Client: My target is a BolA/IbaG family iron-sulfur metabolism protein from Gammaproteobacteria. The site mixes positive charges, polar amides and hydrophobic patches across helices, strands and a loop, so a binder must cover the greasy parts without stranding the polar groups.

The target sequence is: MIDDLRQCVENAIAGAIVEVSGEGNRFELRVVSDAFDGLGRVKRQQAVYAAIREHIQSGAVHAVTIRALTPAEAE

My starting nanobody is: EVQLVESGGGLVQAGGSLRLFCAASGFTLSGYNVAWLRQAPGKRREWVAMIFPDGDGEYADSVKDRFTISRDNAKNTVSLQMNSLKPEDTAIYFCAAAGEDIVIIIDGADHWGQGTQVTVSS

Backbone model:
């Protein structure tokens, strides 16, 4: 599951640095990308959500924390 | 103190409509992701819909195009408009709120309501 989530986000958000952690059905995603420049928190969450939507809809993921940062915010 | 309270449930015939409300007290819903979930007798709780703080909604495929989630931050409420109801929509409906960074809530919400019954007769 962790590797699947990471791959989905990496495929959807080009050049992103993706860290996935968690266990069972609860996960934390930390995504760093220039693609978030100019986007507010909600729009960034929506972009990451779209990448993993199928895992969420299937019920495999019950909760996910999304931290979406630009490289400057990630220092 | 901190509460979510659901209302608007009831008995309706197939093809009918209901509007559910989720009101928060003791905290402000603006900034939260808010979800509706449902649990039918003998079944697992399932995700129905979620609304982001900016008002964009996401829906389970089984309710897409029939249900609409919306928020009214001035009234500190979230609502679920349910149209074209089917007997399989019969369930207890719960609203749930999770912190700003938490998306999707089947059993990980910070705040839960007690649930409101929706019964759809054929």
């Amino acid at each position: 599951m962790i590797d699947d989530l990471r791959q989905c986000v990496e495929n959807a958000i080009a050049g992103a640095i993706v860290e996935v952690s968690g266990e069972g059905n609860r996960f934390e995603l930390r995504v760093v990308s220039d693609a978030f420049d100019g986007l507010g928190r909600v729009k960034r969450q929506q972009a990451v959500y779209a990448a993993i939507r199928e895992h969420i809809q299937s019920g495999a993921v019950h909760a996910v924390t999304i931290r979406a940062l630009t490289p400057a915010e990630a220092e | 103190e901190v509460q979510l309270v659901e209302s608007g449930g009831g008995l309706v015939q197939a093809g009918g409509s209901l509007r559910l409300f989720c009101a928060a007290s003791g905290f402000t819903l603006s900034g939260y992701n808010v979800a509706w979930l449902r649990q039918a007798p003998g079944k697992r709780r399932e995700w129905v819909a979620m609304i982001f703080p900016d008002g964009d909604g996401e829906y389970a495929d089984s309710v897409k195009d029939r249900f609409t989630i919306s928020r009214d931050n001035a009234k500190n409420t979230v609502s679920l408009q349910m149209n074209s109801l089917k007997p399989e929509d019969t369930a207890i409906y719960f609203c749930a709120a999770a912190g700003e960074d938490i998306v999707i809530i089947i059993d990980g919400a910070d705040h839960w309501g007690q649930g409101t019954q929706v019964t759809v007769s054929s």

Consultant: Every structure and binding outcome here is computed, not measured. Numbering runs sequentially along each chain, without an antibody scheme. Residues are the binder's unless I assign them to the target, and the baseline is the best design so far.

Client: Does the design with D56T and I104F bind the target more tightly than the start?

Consultant: Yes, it is predicted to bind more tightly, and it becomes the baseline. In CDR2, T56 gives up a salt bridge to target K43 but still hydrogen-bonds to target Q46. In CDR3, F104 keeps contact with target I56, reaches target H62 and pairs its backbone with target V64. Neither change can be credited alone.

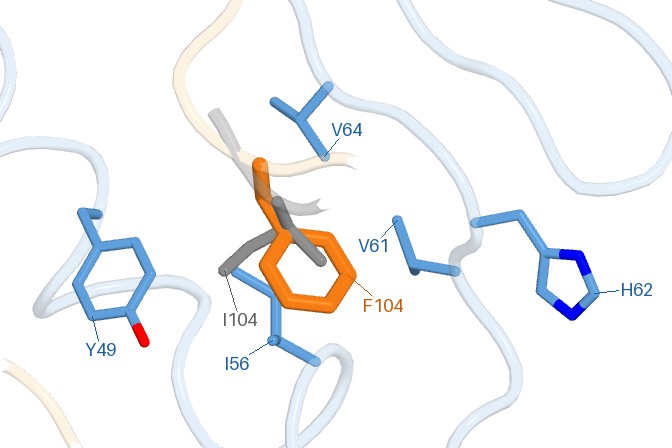
I104F, with the old side chain gray, the new one orange and target residues, including I56, H62 and V64, blue. In every panel, a dashed line is a polar contact in that particular model; the text follows the consensus of the predictions, so the two can differ.

Client: After P53I and D101Y, does binding go down?

Consultant: No, predicted binding stays level, and the baseline stands. I53 rests on target V42 as proline does. Y101 trades a salt bridge with target R67 for packing against target R41 and R67, keeping its backbone bond to target I66. Gains and losses may cancel.

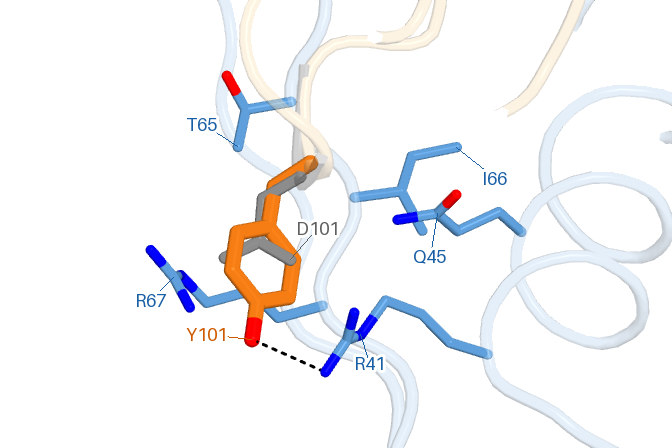
D101Y beside target R41, I66 and R67.

Client: Would F52W strengthen the grip on the target?

Consultant: Yes, it strengthens predicted binding and joins the baseline. Phenylalanine lies against target V42, Q46 and Y49; tryptophan keeps these and adds target Q45. The larger ring probably covers this helix better, although T56 loses its hydrogen bond to target Q46.

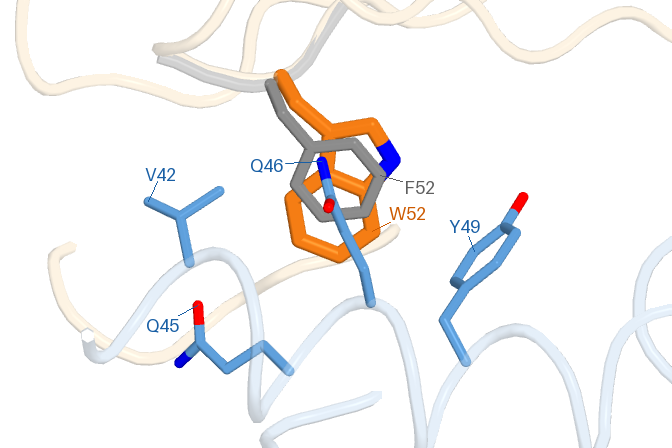
F52W beside target V42, Q45, Q46 and Y49.

Client: Does the design with M50W, I102V and I105R bind more tightly than the baseline?

Consultant: No, computed binding is weaker. Position 50 still meets target Y49, 102 still skims target V64 and T65, and 105 still touches target A63. Elsewhere, F104 leaves target Y49 and D107 loses a backbone hydrogen bond to target R26. The contacts single out no culprit.

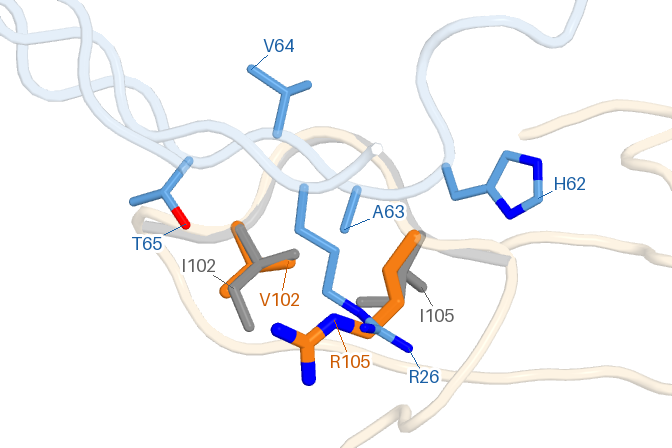
I105R and I102V near target A63, V64 and T65.

Client: With E58F and I105L, does binding fall?

Consultant: Yes, it is predicted to fall sharply. F58 keeps the contact with target Y49 but cannot form glutamate's salt bridge to target R53. Leucine, like isoleucine, touches target A63. The lost charge is a plausible cause, though it isn't isolated.

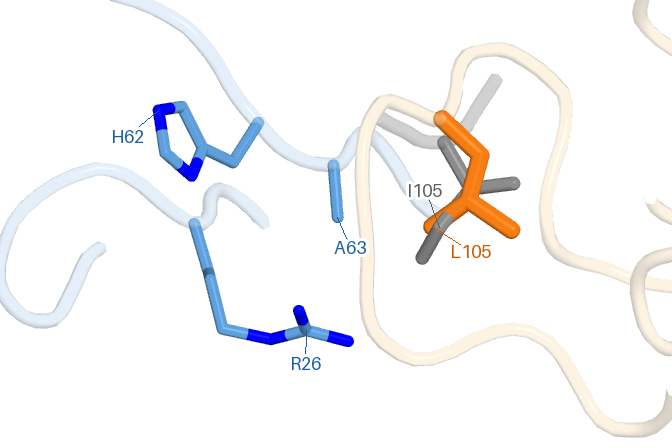
I105L near target R26, H62 and A63.

Client: Would T56N and E100P strengthen the grip?

Consultant: Yes, modelled binding strengthens, and both are carried forward. Position 56 stays at the fringe, near target Q46. P100 keeps the backbone hydrogen bond to target R41, now packs against that residue, and adds a backbone bond to target Q45. Proline may steady CDR3, but the pair shares the credit.

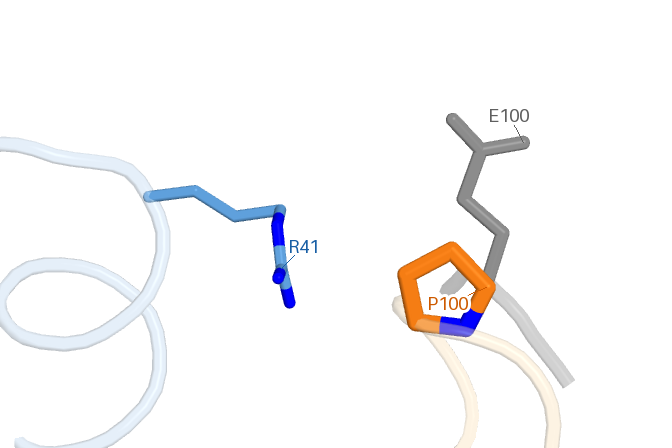
E100P beside target R41.

Client: Does the design with P53S and D54K bind more tightly?

Consultant: No, predicted binding is far weaker. Serine gives up most of proline's contact with target V42. K54 still touches that valine, but loses aspartate's salt bridge to target K43 and hydrogen bond to target Q46. Bringing lysine near lysine probably adds repulsion.

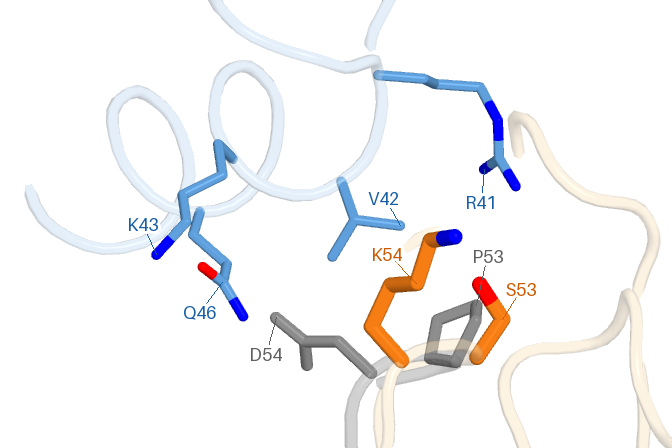
D54K and P53S near target V42, K43 and Q46.

Client: After I106R, does binding go down?

Consultant: Yes, it goes down in the prediction. Arginine preserves the packing and backbone pairing with target H62, and even adds a hydrogen bond to the backbone of target I56. However, D101 loses its bond to target Q45, and nearby packing shifts. An added hydrogen bond need not mean a net gain.

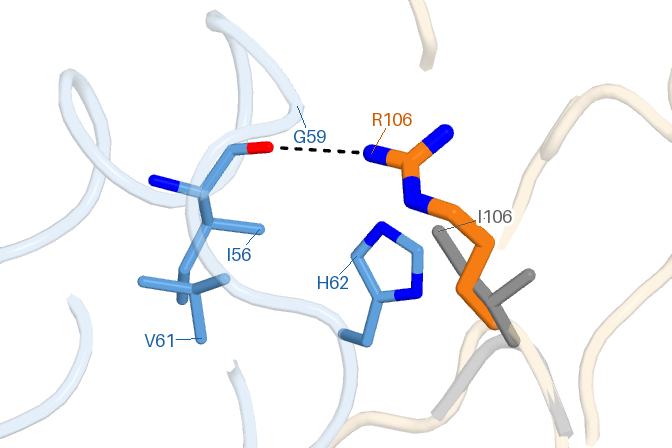
I106R beside target I56, G59, V61 and H62.

Client: Would P53T and I105G tighten the hold?

Consultant: No, computed binding stays roughly where it is, so neither is kept. T53 only grazes target V42, which proline sits against. I105 has little contact, whereas G105 pairs its backbone with target H62. That gain may be offset by losses such as the salt bridge from E58 to target R53.

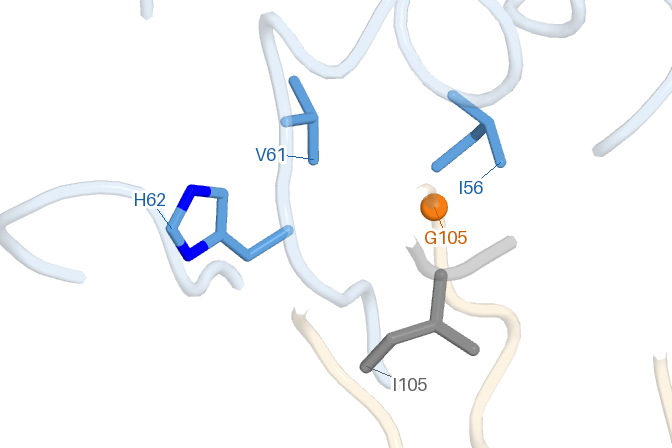
I105G near target I56, V61 and H62, with the old binder laid onto the new pose.

Client: Does I105G alone give tighter binding than the baseline?

Consultant: No, predicted binding is weaker. Again the backbone bond to target H62 appears, while E58 loses its bridge to target R53, P100 its bond to target Q45, and D101 its packing against target R67. Comparison with the previous design suggests that T53 helps when glycine is present, though its own contacts don't show why.

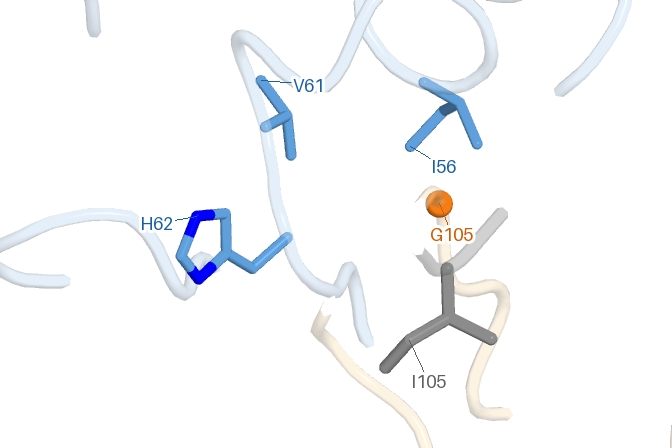
I105G beside target I56, V61 and H62, with the old binder superimposed on the new pose.

Client: After D54A, does binding drop?

Consultant: Yes, modelled binding drops steeply. Alanine loses the salt bridge to target K43, the hydrogen bond to target Q46 and most contact with target V42. N56 picks up a bond to target Q46, apparently without compensating. Simply removing this aspartate is costly, even with no positive charge introduced.

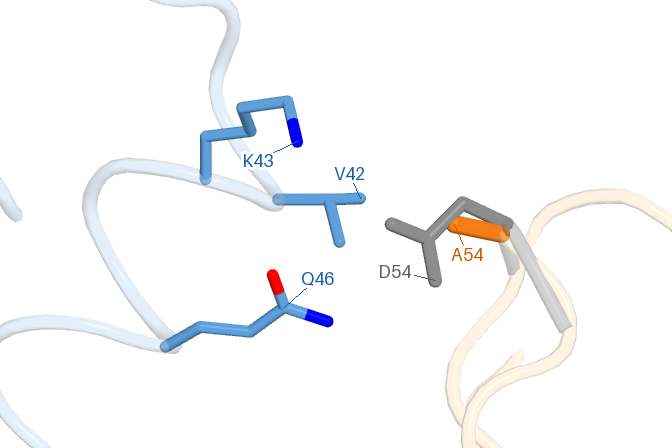
D54A beside target V42, K43 and Q46.

Client: Would N56T, F104I and I105G strengthen the grip?

Consultant: No, the predicted grip is about the same, and the baseline stays. I104 gives up phenylalanine's packing against target I56, Q57, V61 and V64. In exchange, G105 bonds to the backbone of target H62, T56 settles against target Q46, and framework W47 reaches target I56. The trade appears even.

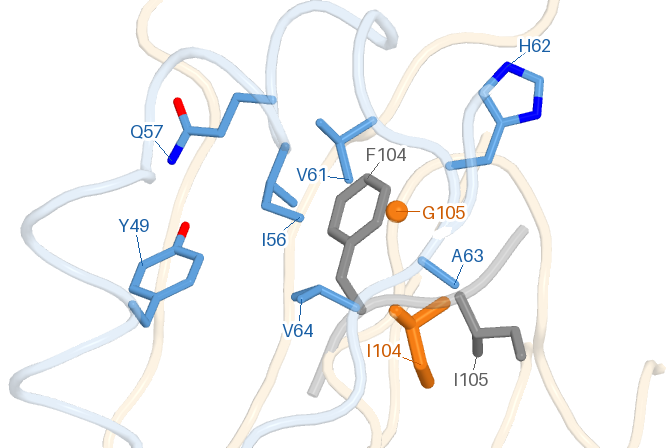
F104I and I105G near target I56, Q57, V61, H62 and V64.

Client: Does the design with G31Q, W52F and I106H bind more tightly?

Consultant: No, computed binding is much weaker. In CDR1, Q31 gains a hydrogen bond to target R41. F52 touches the same residues as tryptophan, and H106 keeps the contacts with target H62, but D101 loses contacts with target Q45 and R67. Undoing the favorable F52W probably contributes, though the contacts don't explain so large a drop.

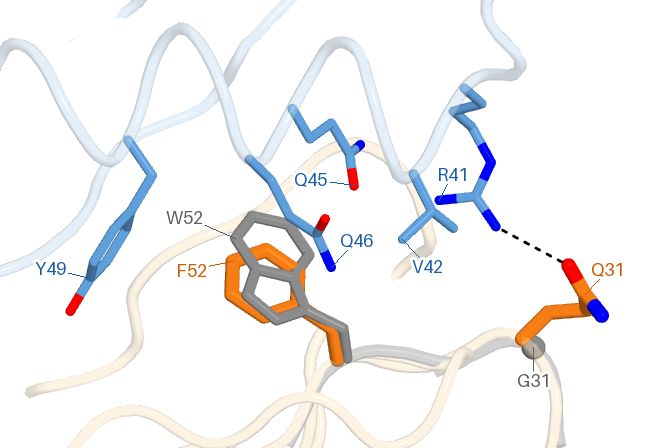
W52F and G31Q near target R41, V42, Q45, Q46 and Y49.

Client: After P53T, F104I and I105G together, does binding go down?

Consultant: No, predicted binding goes up instead, making this the baseline. T53 and I104 touch the target only lightly, unlike the residues they replace. G105 pairs with the backbone of target H62, W47 reaches target I56, and N56 bonds to target Q46. Only F104I separates this from the level design with P53T and I105G, so isoleucine is preferred in this setting, perhaps because it leaves room for W47.

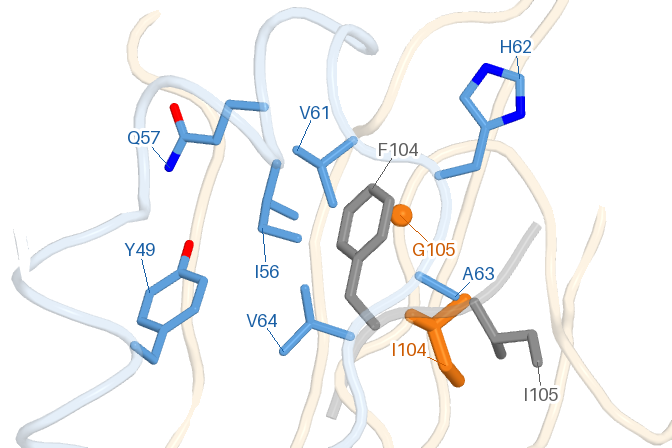
F104I and I105G beside target I56, Q57, H62 and V64.

Client: Would P100L strengthen the grip?

Consultant: No, it weakens the modelled grip. Leucine lies against target R41 but loses proline's backbone hydrogen bond to it. Backbone geometry seems to matter more here than hydrophobic bulk.

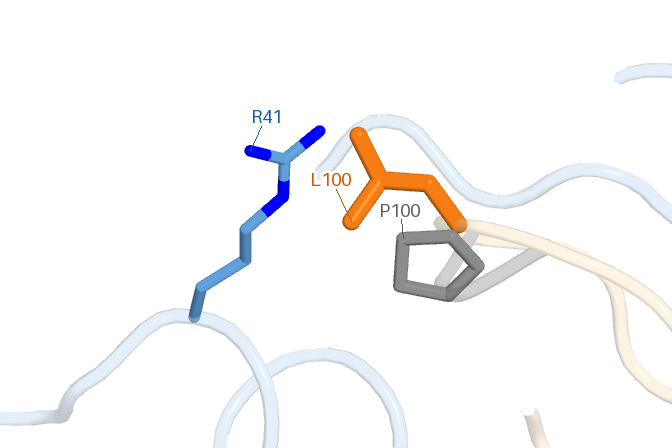
P100L beside target R41.

Client: Does the design with D54T and V103Y bind more tightly?

Consultant: No, predicted binding is far weaker, and the complex is too uncertain to describe new contacts. Threonine removes the charge that pairs with target K43. Tyrosine may be too large for valine's place among target Y49, I56 and I66. Either or both could be responsible.

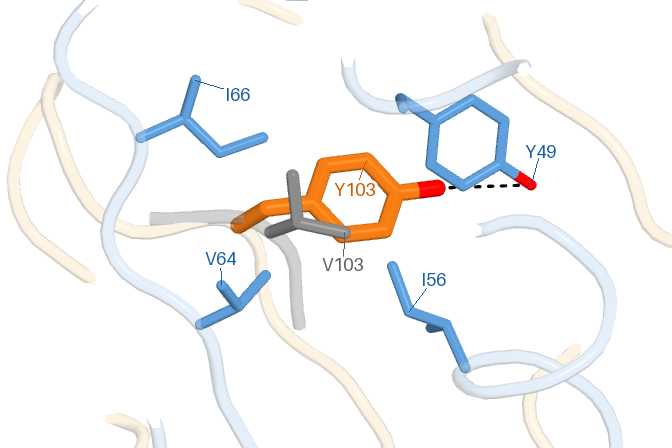
V103Y with target Y49, I56, V64 and I66.

Client: After V103I, does binding decline?

Consultant: Yes, it is expected to decline. Isoleucine keeps valine's packing against target Y49, I56 and I66 and its backbone pairing with target V64. Elsewhere, N56 loses packing against target Q46, and Y59 a backbone bond to target R53. The extra carbon may crowd a snug fit and nudge CDR2.

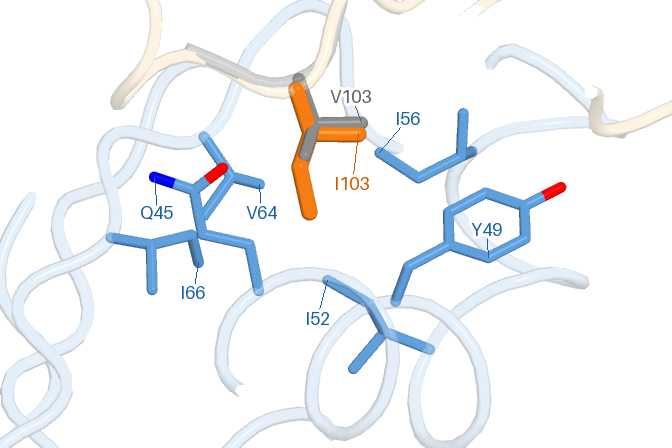
V103I among target Y49, I56, V64 and I66.

Client: Would T53F improve the hold?

Consultant: No, it weakens the predicted hold. Phenylalanine presses against target R41 and V42, where threonine makes little contact. But D54 loses its salt bridge to target K43, and both D54 and N56 lose hydrogen bonds to target Q46. The ring seems to displace more valuable polar contacts.

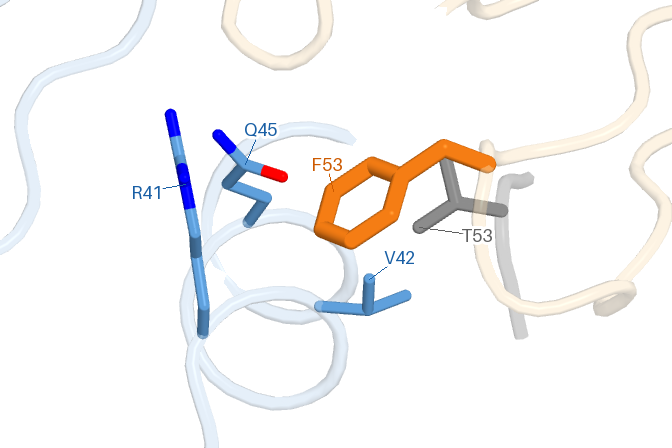
T53F beside target R41, V42 and Q45.

Client: Does the design with I102T, G105S and I106L bind more tightly than the baseline?

Consultant: No, computed binding is far weaker. Position 102 remains peripheral, and L106 still lies against target G59 and H62. S105 keeps glycine's backbone pairing and adds hydrogen bonds to the backbone of target I56 and V61. These contacts don't explain the loss.

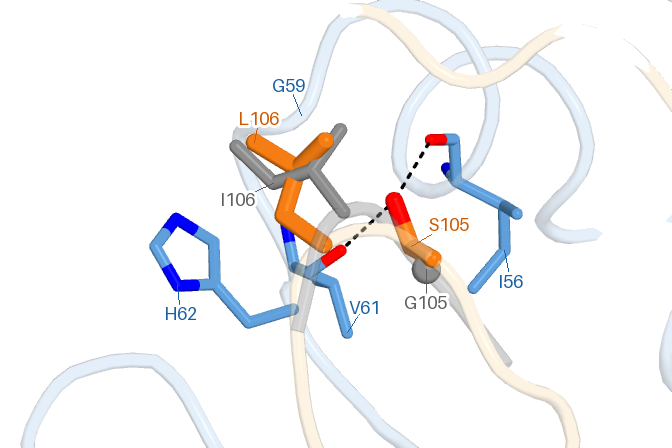
G105S and I106L near target I56, G59, V61 and H62.

Client: Which design is best overall?

Consultant: The baseline established by P53T, F104I and I105G, which is predicted to bind far better than the start. Its net changes are F52W, P53T, D56N, E100P and I105G, with position 104 back at isoleucine.

Its sequence is: EVQLVESGGGLVQAGGSLRLFCAASGFTLSGYNVAWLRQAPGKRREWVAMIWTDGNGEYADSVKDRFTISRDNAKNTVSLQMNSLKPEDTAIYFCAAAGPDIVIGIDGADHWGQGTQVTVSS

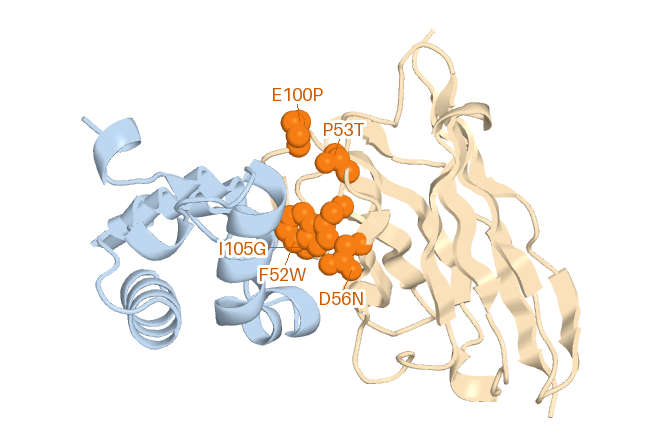
The whole final complex, with the target pale blue, the binder pale orange and side chains that differ from the start as orange spheres.

Client: What does this target want from a binder?

Consultant: Against the helix, the predictions favor a broad aromatic, W52, covering target V42, Q45, Q46 and Y49, and an aspartate, D54, engaging target K43 and Q46. A compact residue at 53 and a neutral polar one at 56 fit alongside. W47 covers target I56 and Q57, while an acidic side chain, E58 or D61, meets target R53.

In CDR3, they favor backbone pairing from D101, V103 and G105 to target I66, V64 and H62, respectively. Proline suits 100, valine fits 103, and isoleucine suits 106, with D101 and D107 balancing target R41 and R26. Glycine at 105 comes out ahead only together with T53 and I104, so judge those positions as a set.

The predictions argue against removing the aspartate at 54, enlarging 103, or placing phenylalanine at 53, leucine at 100 or arginine at 106. They favor preserving the polar contacts around D54 and the close fit of CDR3 over simply adding contacts.